# Tuning a minibinder against urease subunit gamma

The target is urease subunit gamma from Prochlorococcus marinus subsp. pastoris.

Target sequence: MHLSPQEKDKLLIFSAAQLAERRLNRGLKLNYPETVAFLSFQVLEGARDGKSVSQLMSEGTTWLSKKQVMDGISEMVDEVQVEAVFPDGTKLVTIHNPIN

Starting binder: NSWMAKFTRDERTLIAAPMRIYRRKYAGGFDDMLRDARGRGDERSVRAIEANQRNWEADVAEALRWIAELQQ

In silico complex, binder last:
């Protein structure tokens, strides 16, 4: 089986996000790559669910609190940009200041 | 004690390979953030970034150990 670069990237995000979610369920704080992966995955899934770019940009600031991430993450992650596939095409979603 | 202990051998392989690629993609990000924070003299940020990096590297080291085990 041969995966395209785009397919490999999505599989990577999915795997990292699953691990991040399991850590959250155990009450552990996410590190920087886990935070980016979790938020990125939520955007990818929301796009497939048919949410709009504006819905995802708005909702994305509520998915993780400061308590769920390690110290410094809110300053380290100014934004998360994800190219996601929507029912009507591929679009860029940017979540500004996602950790509050 | 390992986050990978919850997975079957096949699931570990599926998860671990993307984690290796993900680590390579973001390894330079920590270096860049540290360089910027040190250049500003922002010691608080340096400590936070270093803690994040160590935590991430421990996760990756564990995943690599599982991958090595699967190759036997």

Every structure and binding effect here is computed rather than measured, so read each as a prediction.

## Round 1: M33R and D59L

Consider M33R with D59L: predicted affinity falls far below that of the starting binder, which remains the parent sequence. Binder M33 rests against target Y32 and M76, while binder D59 forms a salt bridge with target R23. The variant has no reliable pose. Putting a charge on a greasy patch and removing a charge pair could both hurt.

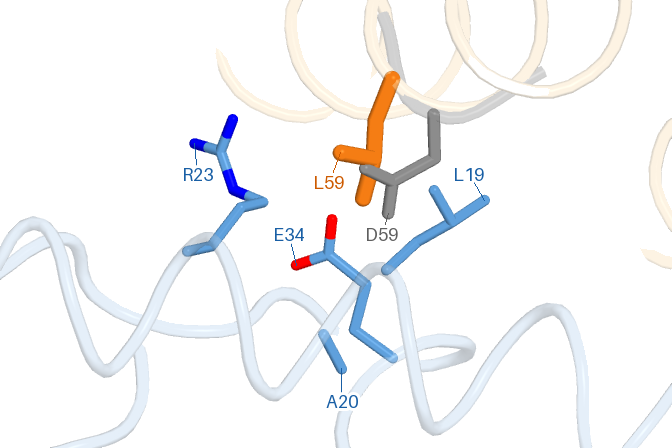
D59L near target L19, A20, R23 and E34, with the old binder laid onto the new pose, the old side chain gray, the new one orange and target residues blue. These views use one predicted model apiece and draw its polar contacts as dashes; a bond that most other predictions lack is treated as absent in the text.

## Round 2: F7W and D59W

The binding outlook for F7W with D59W is likely negative, so the parent sequence stays. Binder F7, in the opening loop, lies against target L19 and R22. With both tryptophans, the binder cannot be placed with confidence. Extra bulk or the missing charge at 59 may be responsible.

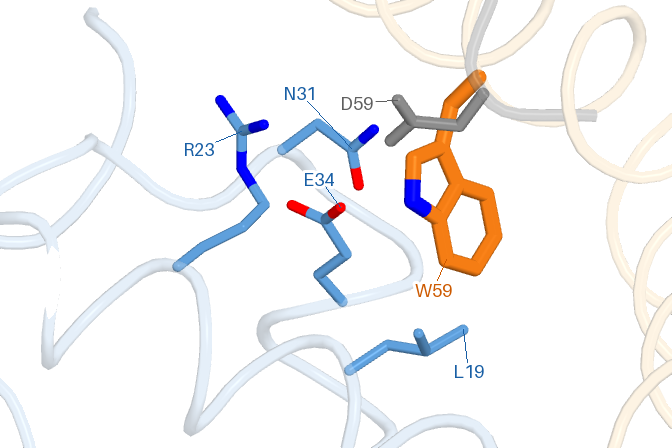
D59W beside target L19, R23, N31 and E34.

## Round 3: F30Y and M33F

F30Y and M33F together are predicted to make the binder hold the target about as well as before, and neither is kept. In helix 1, Y30 retains target Y32 and P33 and adds M76, while F33 still meets target Y32 and M76. Binder I49 and N52 lose that methionine, so packing seems merely redistributed.

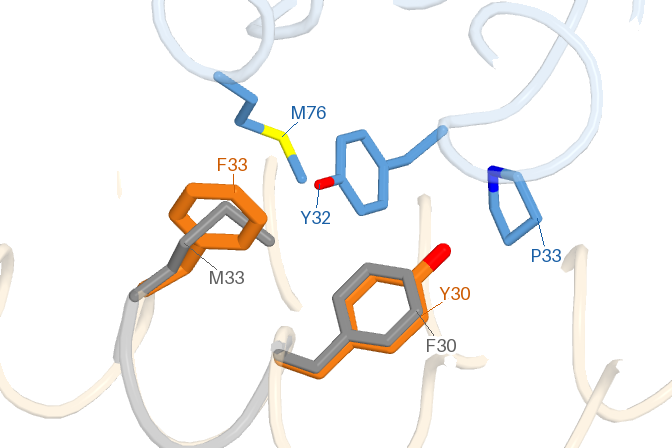
F30Y and M33F with target Y32, P33 and M76.

## Round 4: P18A and S45M

For P18A with S45M, the predicted outcome is a large gain of affinity, and both enter the parent sequence. In helix 2, S45 has no stable partner, but M45 reaches target G72, E75 and M76. Neighboring binder R44 also gains a salt bridge to target E75.

Binder A18 touches target L11 and L12 just as proline does, but offers the backbone hydrogen bond donor that proline lacks. A steadier helix 1 and wider packing are both plausible causes, and this round cannot separate them.

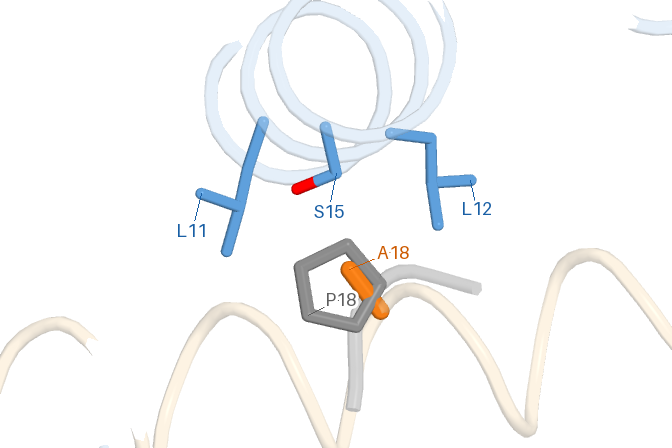
P18A next to target L11, L12 and S15.

## Round 5: L14F, N55W and W66Y

Take L14F, N55W and W66Y: modeled affinity drops sharply, and the parent sequence stands. Beforehand, binder L14 touches target M1, binder W66 grazes target R22, and binder N55 hydrogen bonds to target R23 and N31. No dependable pose emerges afterward. Tryptophan may fit the polar site at 55 poorly, though any of the changes could contribute.

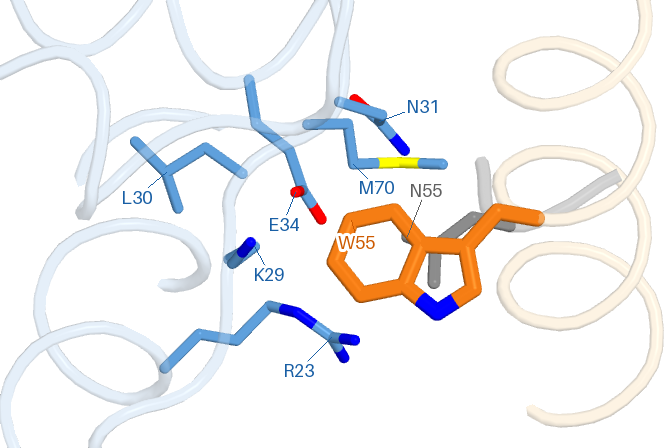
N55W among target R23, K29, L30, N31, E34 and M70.

## Round 6: N55Y and W66Q

The outlook for N55Y with W66Q is likely neutral, and neither carries forward. Binder Y55 stays against target M70 but gives up the hydrogen bonds to target R23 and N31. Binder D59 picks up a bond to N31, perhaps compensating. Binder Q66 loses only a glancing touch on target R22.

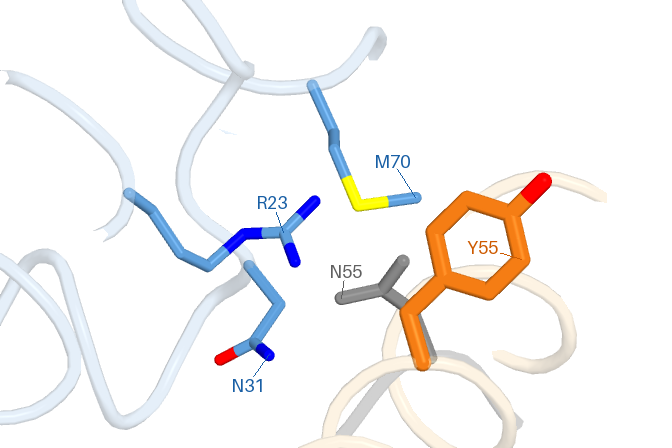
N55Y with target R23, N31 and M70.

## Round 7: D59Q

D59Q is predicted to make the binder grip the target less well, so aspartate stays. In helix 2, D59 pairs with target R23 despite the like charge of target E34 nearby. Glutamine still lies against R23 but trades the salt bridge for a hydrogen bond. The charge seems useful in this parent sequence, although packing also shifts elsewhere.

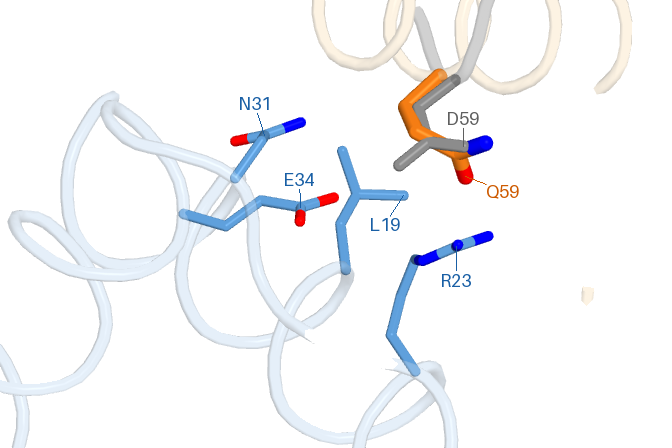
D59Q near target L19, R23, N31 and E34.

## Round 8: Y22L

For Y22L, the prediction is a large gain of affinity, and leucine joins the parent sequence. Both side chains sit in helix 1 against target L12 and A16, and binder N55 loses its hydrogen bond to target R23, so the contacts do not explain the gain. Perhaps a compact, helix-friendly leucine suits this nonpolar surface better than a ring bearing a hydroxyl.

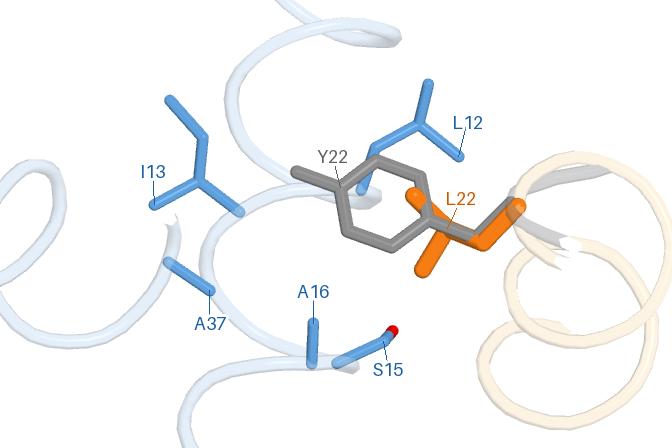
Y22L beside target L12, I13, S15, A16 and A37.

## Round 9: D42R and N55S

Consider D42R with N55S: predicted affinity is about level with the parent sequence, which is retained. Binder loop residue 42 goes from having no lasting contact to forming a salt bridge with target E75. Binder S55, like asparagine, hydrogen bonds to target N31 and touches target M70. The added charge pair brings no evident net benefit.

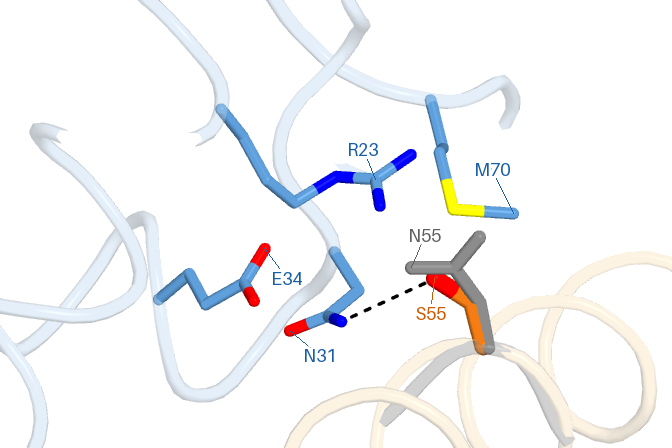
N55S with target R23, N31, E34 and M70.

## Round 10: A48Y and N55Y

The predicted outlook for A48Y with N55Y is strongly negative, and both are dropped. Binder A48, in helix 2, only brushes target D71, G72 and M76, and the variant finds no convincing pose. Because N55Y is tolerated in round 6, crowding at 48 is the likelier cause, though the surrounding sequence differs.

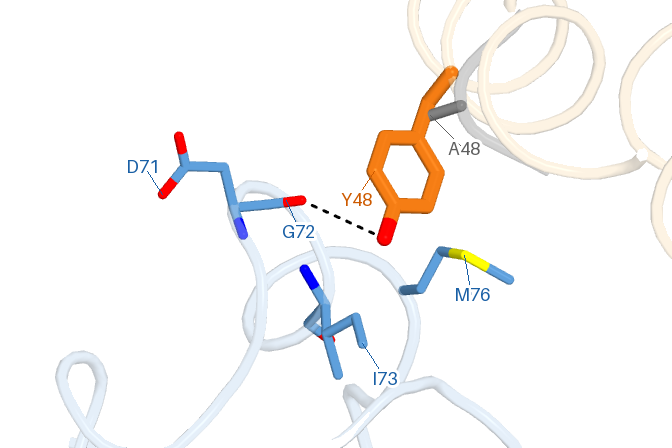
A48Y near target D71, G72, I73 and M76, with the old binder laid onto the new pose.

## Round 11: I15Y and N52W

I15Y and N52W are expected to make binding much worse, leaving the parent sequence in place. Binder I15 only skims target F14 and S15. Binder N52 nestles among target N31, M70 and M76 and hydrogen bonds to the backbone of target Y32 and D71. Tryptophan probably cannot reproduce those bonds, but with a second change and an uncertain pose, the blame stays unassigned.

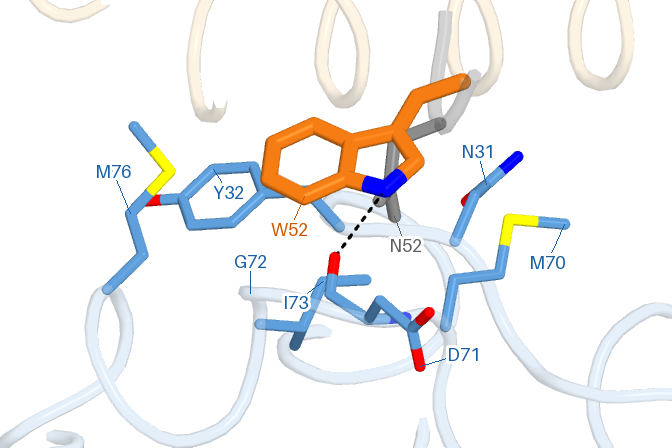
N52W among target N31, Y32, M70, D71, G72, I73 and M76.

## Round 12: M19L, D42R and N55S

For M19L, D42R and N55S, the predicted outcome is a slight gain, and all three enter the parent sequence. Binder L19, in helix 1, keeps methionine's contacts with target S15 and L19. Binder S55 keeps the bond to target N31, while R42 has no regular partner this time.

Only M19L distinguishes this variant from round 9, which suggests leucine supplies the small edge. A new contact between binder A63 and target L19 may contribute.

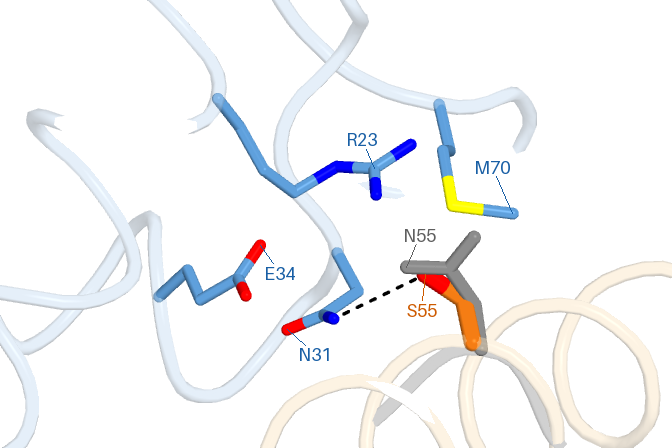
N55S beside target R23, N31, E34 and M70.

## Round 13: M33I and W66E

Take M33I with W66E: computed affinity is lowered, and the parent sequence holds. Binder I33 still touches target Y32, and binder E66 gains a salt bridge to target R22. However, binder N52 and A63 lose their packing against target Y32 and L19, respectively. Branched isoleucine may sit less comfortably in helix 1, though its effect is not isolated.

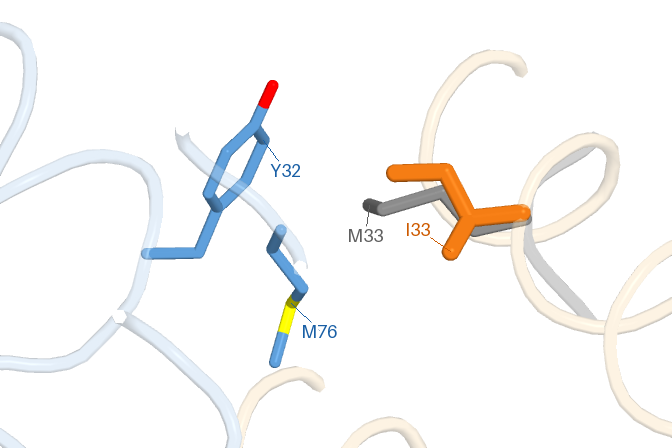
M33I with target Y32 and M76.

## Round 14: E62S

The binding outlook for E62S is likely neutral, and glutamate stays. Serine removes the salt bridge from helix 2 to target R22 and puts nothing in its place. That pair apparently contributes little, as is common when water competes for charged groups.

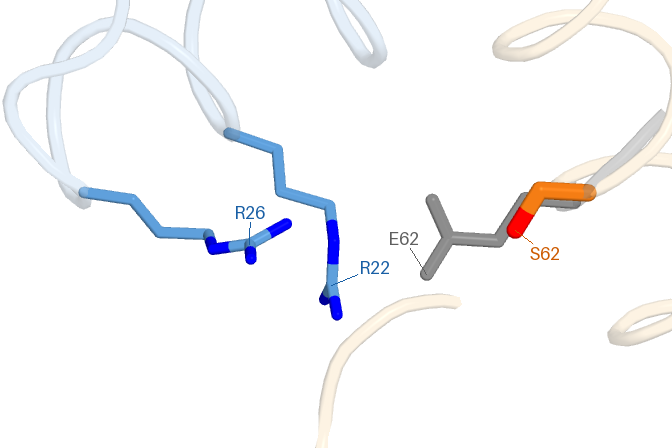
E62S near target R22 and R26.

## Round 15: W3H and D59N

W3H and D59N are predicted to leave binding much the same, and are not adopted. Binder W3 leans on target L19 and R22, whereas H3 meets target E21 and R22 and bonds to the backbone of target Q18. Binder N59 replaces the salt bridge with hydrogen bonds to target R23 and E34. Relief from repulsion by E34 might offset the lost attraction.

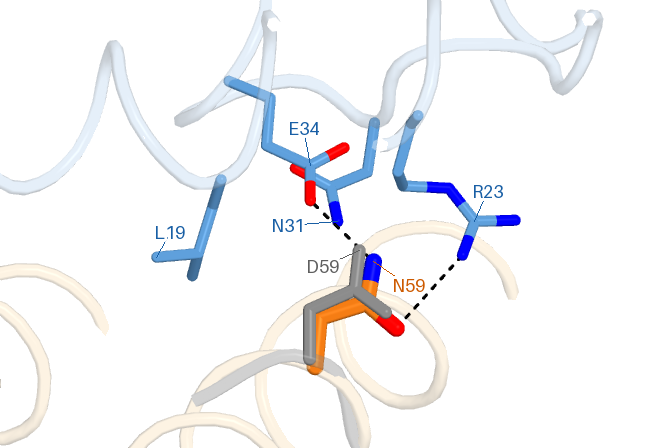
D59N with target L19, R23, N31 and E34.

## Round 16: Y26F and D59S

For Y26F with D59S, the prediction is essentially no change in affinity, so the parent sequence continues. Binder F26, in helix 1, covers target Y32 and P33 as tyrosine does, suggesting the ring matters more than the hydroxyl. Binder S59 lets go of target R23 and hydrogen bonds to target E34 instead.

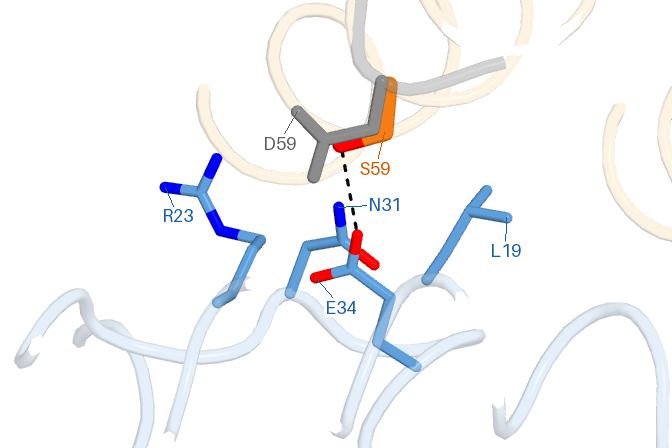
D59S beside target L19, R23, N31 and E34.

## Round 17: N1H, W3F and D59Q

Consider N1H, W3F and D59Q: modeled affinity hardly moves, and none is kept. Binder H1 gains a hydrogen bond to target R22, and binder F3 swaps target L19 for Q18. Binder Q59 hydrogen bonds to target R23 and touches target L19. D59Q alone is unfavorable in round 7, so the loop changes or the newer parent sequence may cushion it.

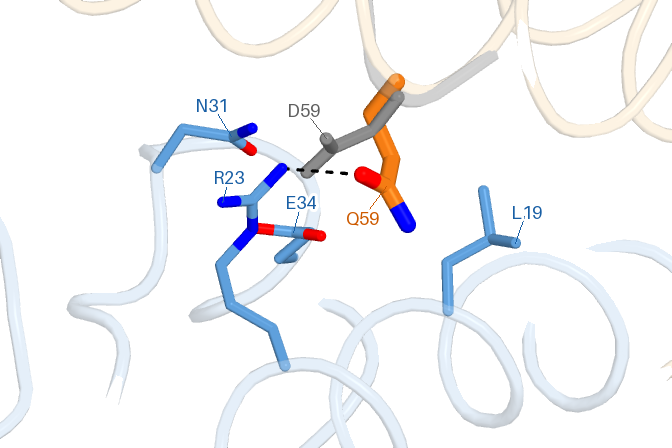
D59Q among target L19, R23, N31 and E34.

## Round 18: W3F, D59M and W66E

The outlook for W3F, D59M and W66E is likely neutral, and the parent sequence is unchanged. Binder M59 gives up the salt bridge but lies along target L19, R22 and R23. Binder F3 meets target Q18 and R22, binder E66 pairs with that arginine, and binder S55 now bonds to target R23. These contacts may make up for the missing aspartate.

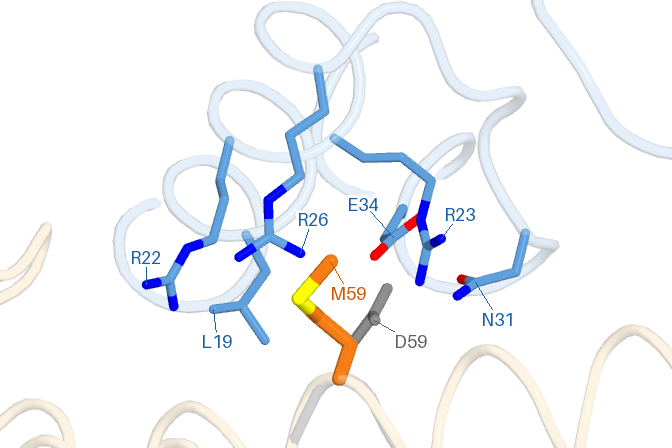
D59M with target L19, R22, R23, R26, N31 and E34.

## Round 19: W3H and R42D

W3H and R42D are expected to make little difference to binding, and neither is taken up. Binder H3 keeps target R22 but loses target L19. Neither arginine nor aspartate at binder position 42 holds a consistent contact here, which may explain why reversing the charge is tolerated.

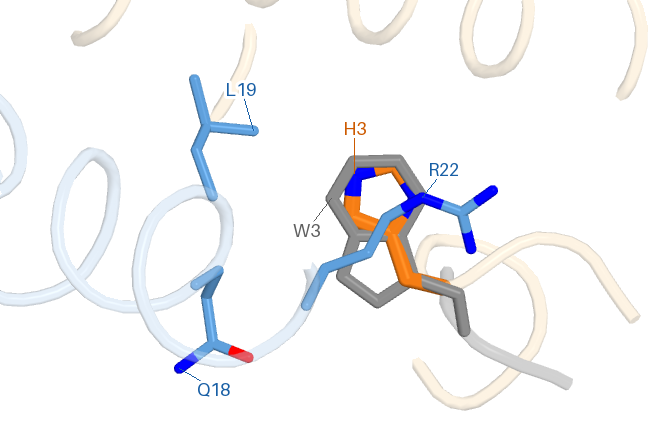
W3H near target Q18, L19 and R22.

## The best design and what the target wants

The top-ranked design comes from round 12. It carries P18A, M19L, Y22L, D42R, S45M and N55S, has a confidently modeled interface, and is predicted to bind far better than the start.

Final binder: NSWMAKFTRDERTLIAAALRILRRKYAGGFDDMLRDARGRGRERMVRAIEANQRSWEADVAEALRWIAELQQ

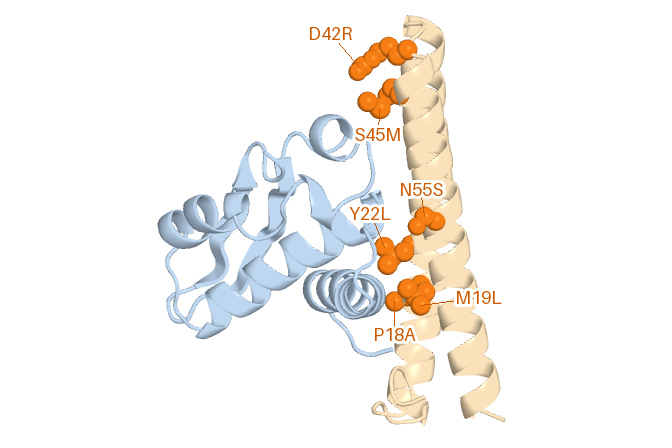
The final complex, with the target pale blue, the binder pale orange and side chains that differ from the start as orange spheres.

The predictions favor compact nonpolar residues where binder helix 1 meets target L11, L12, S15, A16 and L19. Leucine at 22 has the clearest support, leucine at 19 offers a slight edge, and alanine at 18 shares its gain with S45M. Farther along, aromatic rings at binder 26 and 30 cover target Y32 and P33, with methionine or phenylalanine acceptable at binder 33.

On helix 2, they favor methionine at 45 and a nonpolar I49 against target M76, asparagine at 52 to bond with the target backbone, and a small polar residue at 55. Binder W56 supplies packing around target N31 and P33. Aspartate is a sound default at 59, opposite target R23, although several neutral replacements are tolerated alongside other changes. Binder positions 3, 42 and 62 look permissive.

The predictions argue against combinations that put large rings at binder 48 or 52, tryptophan at 55 or 59, or arginine or isoleucine at 33. They also give little reason to chase extra salt bridges to target R22.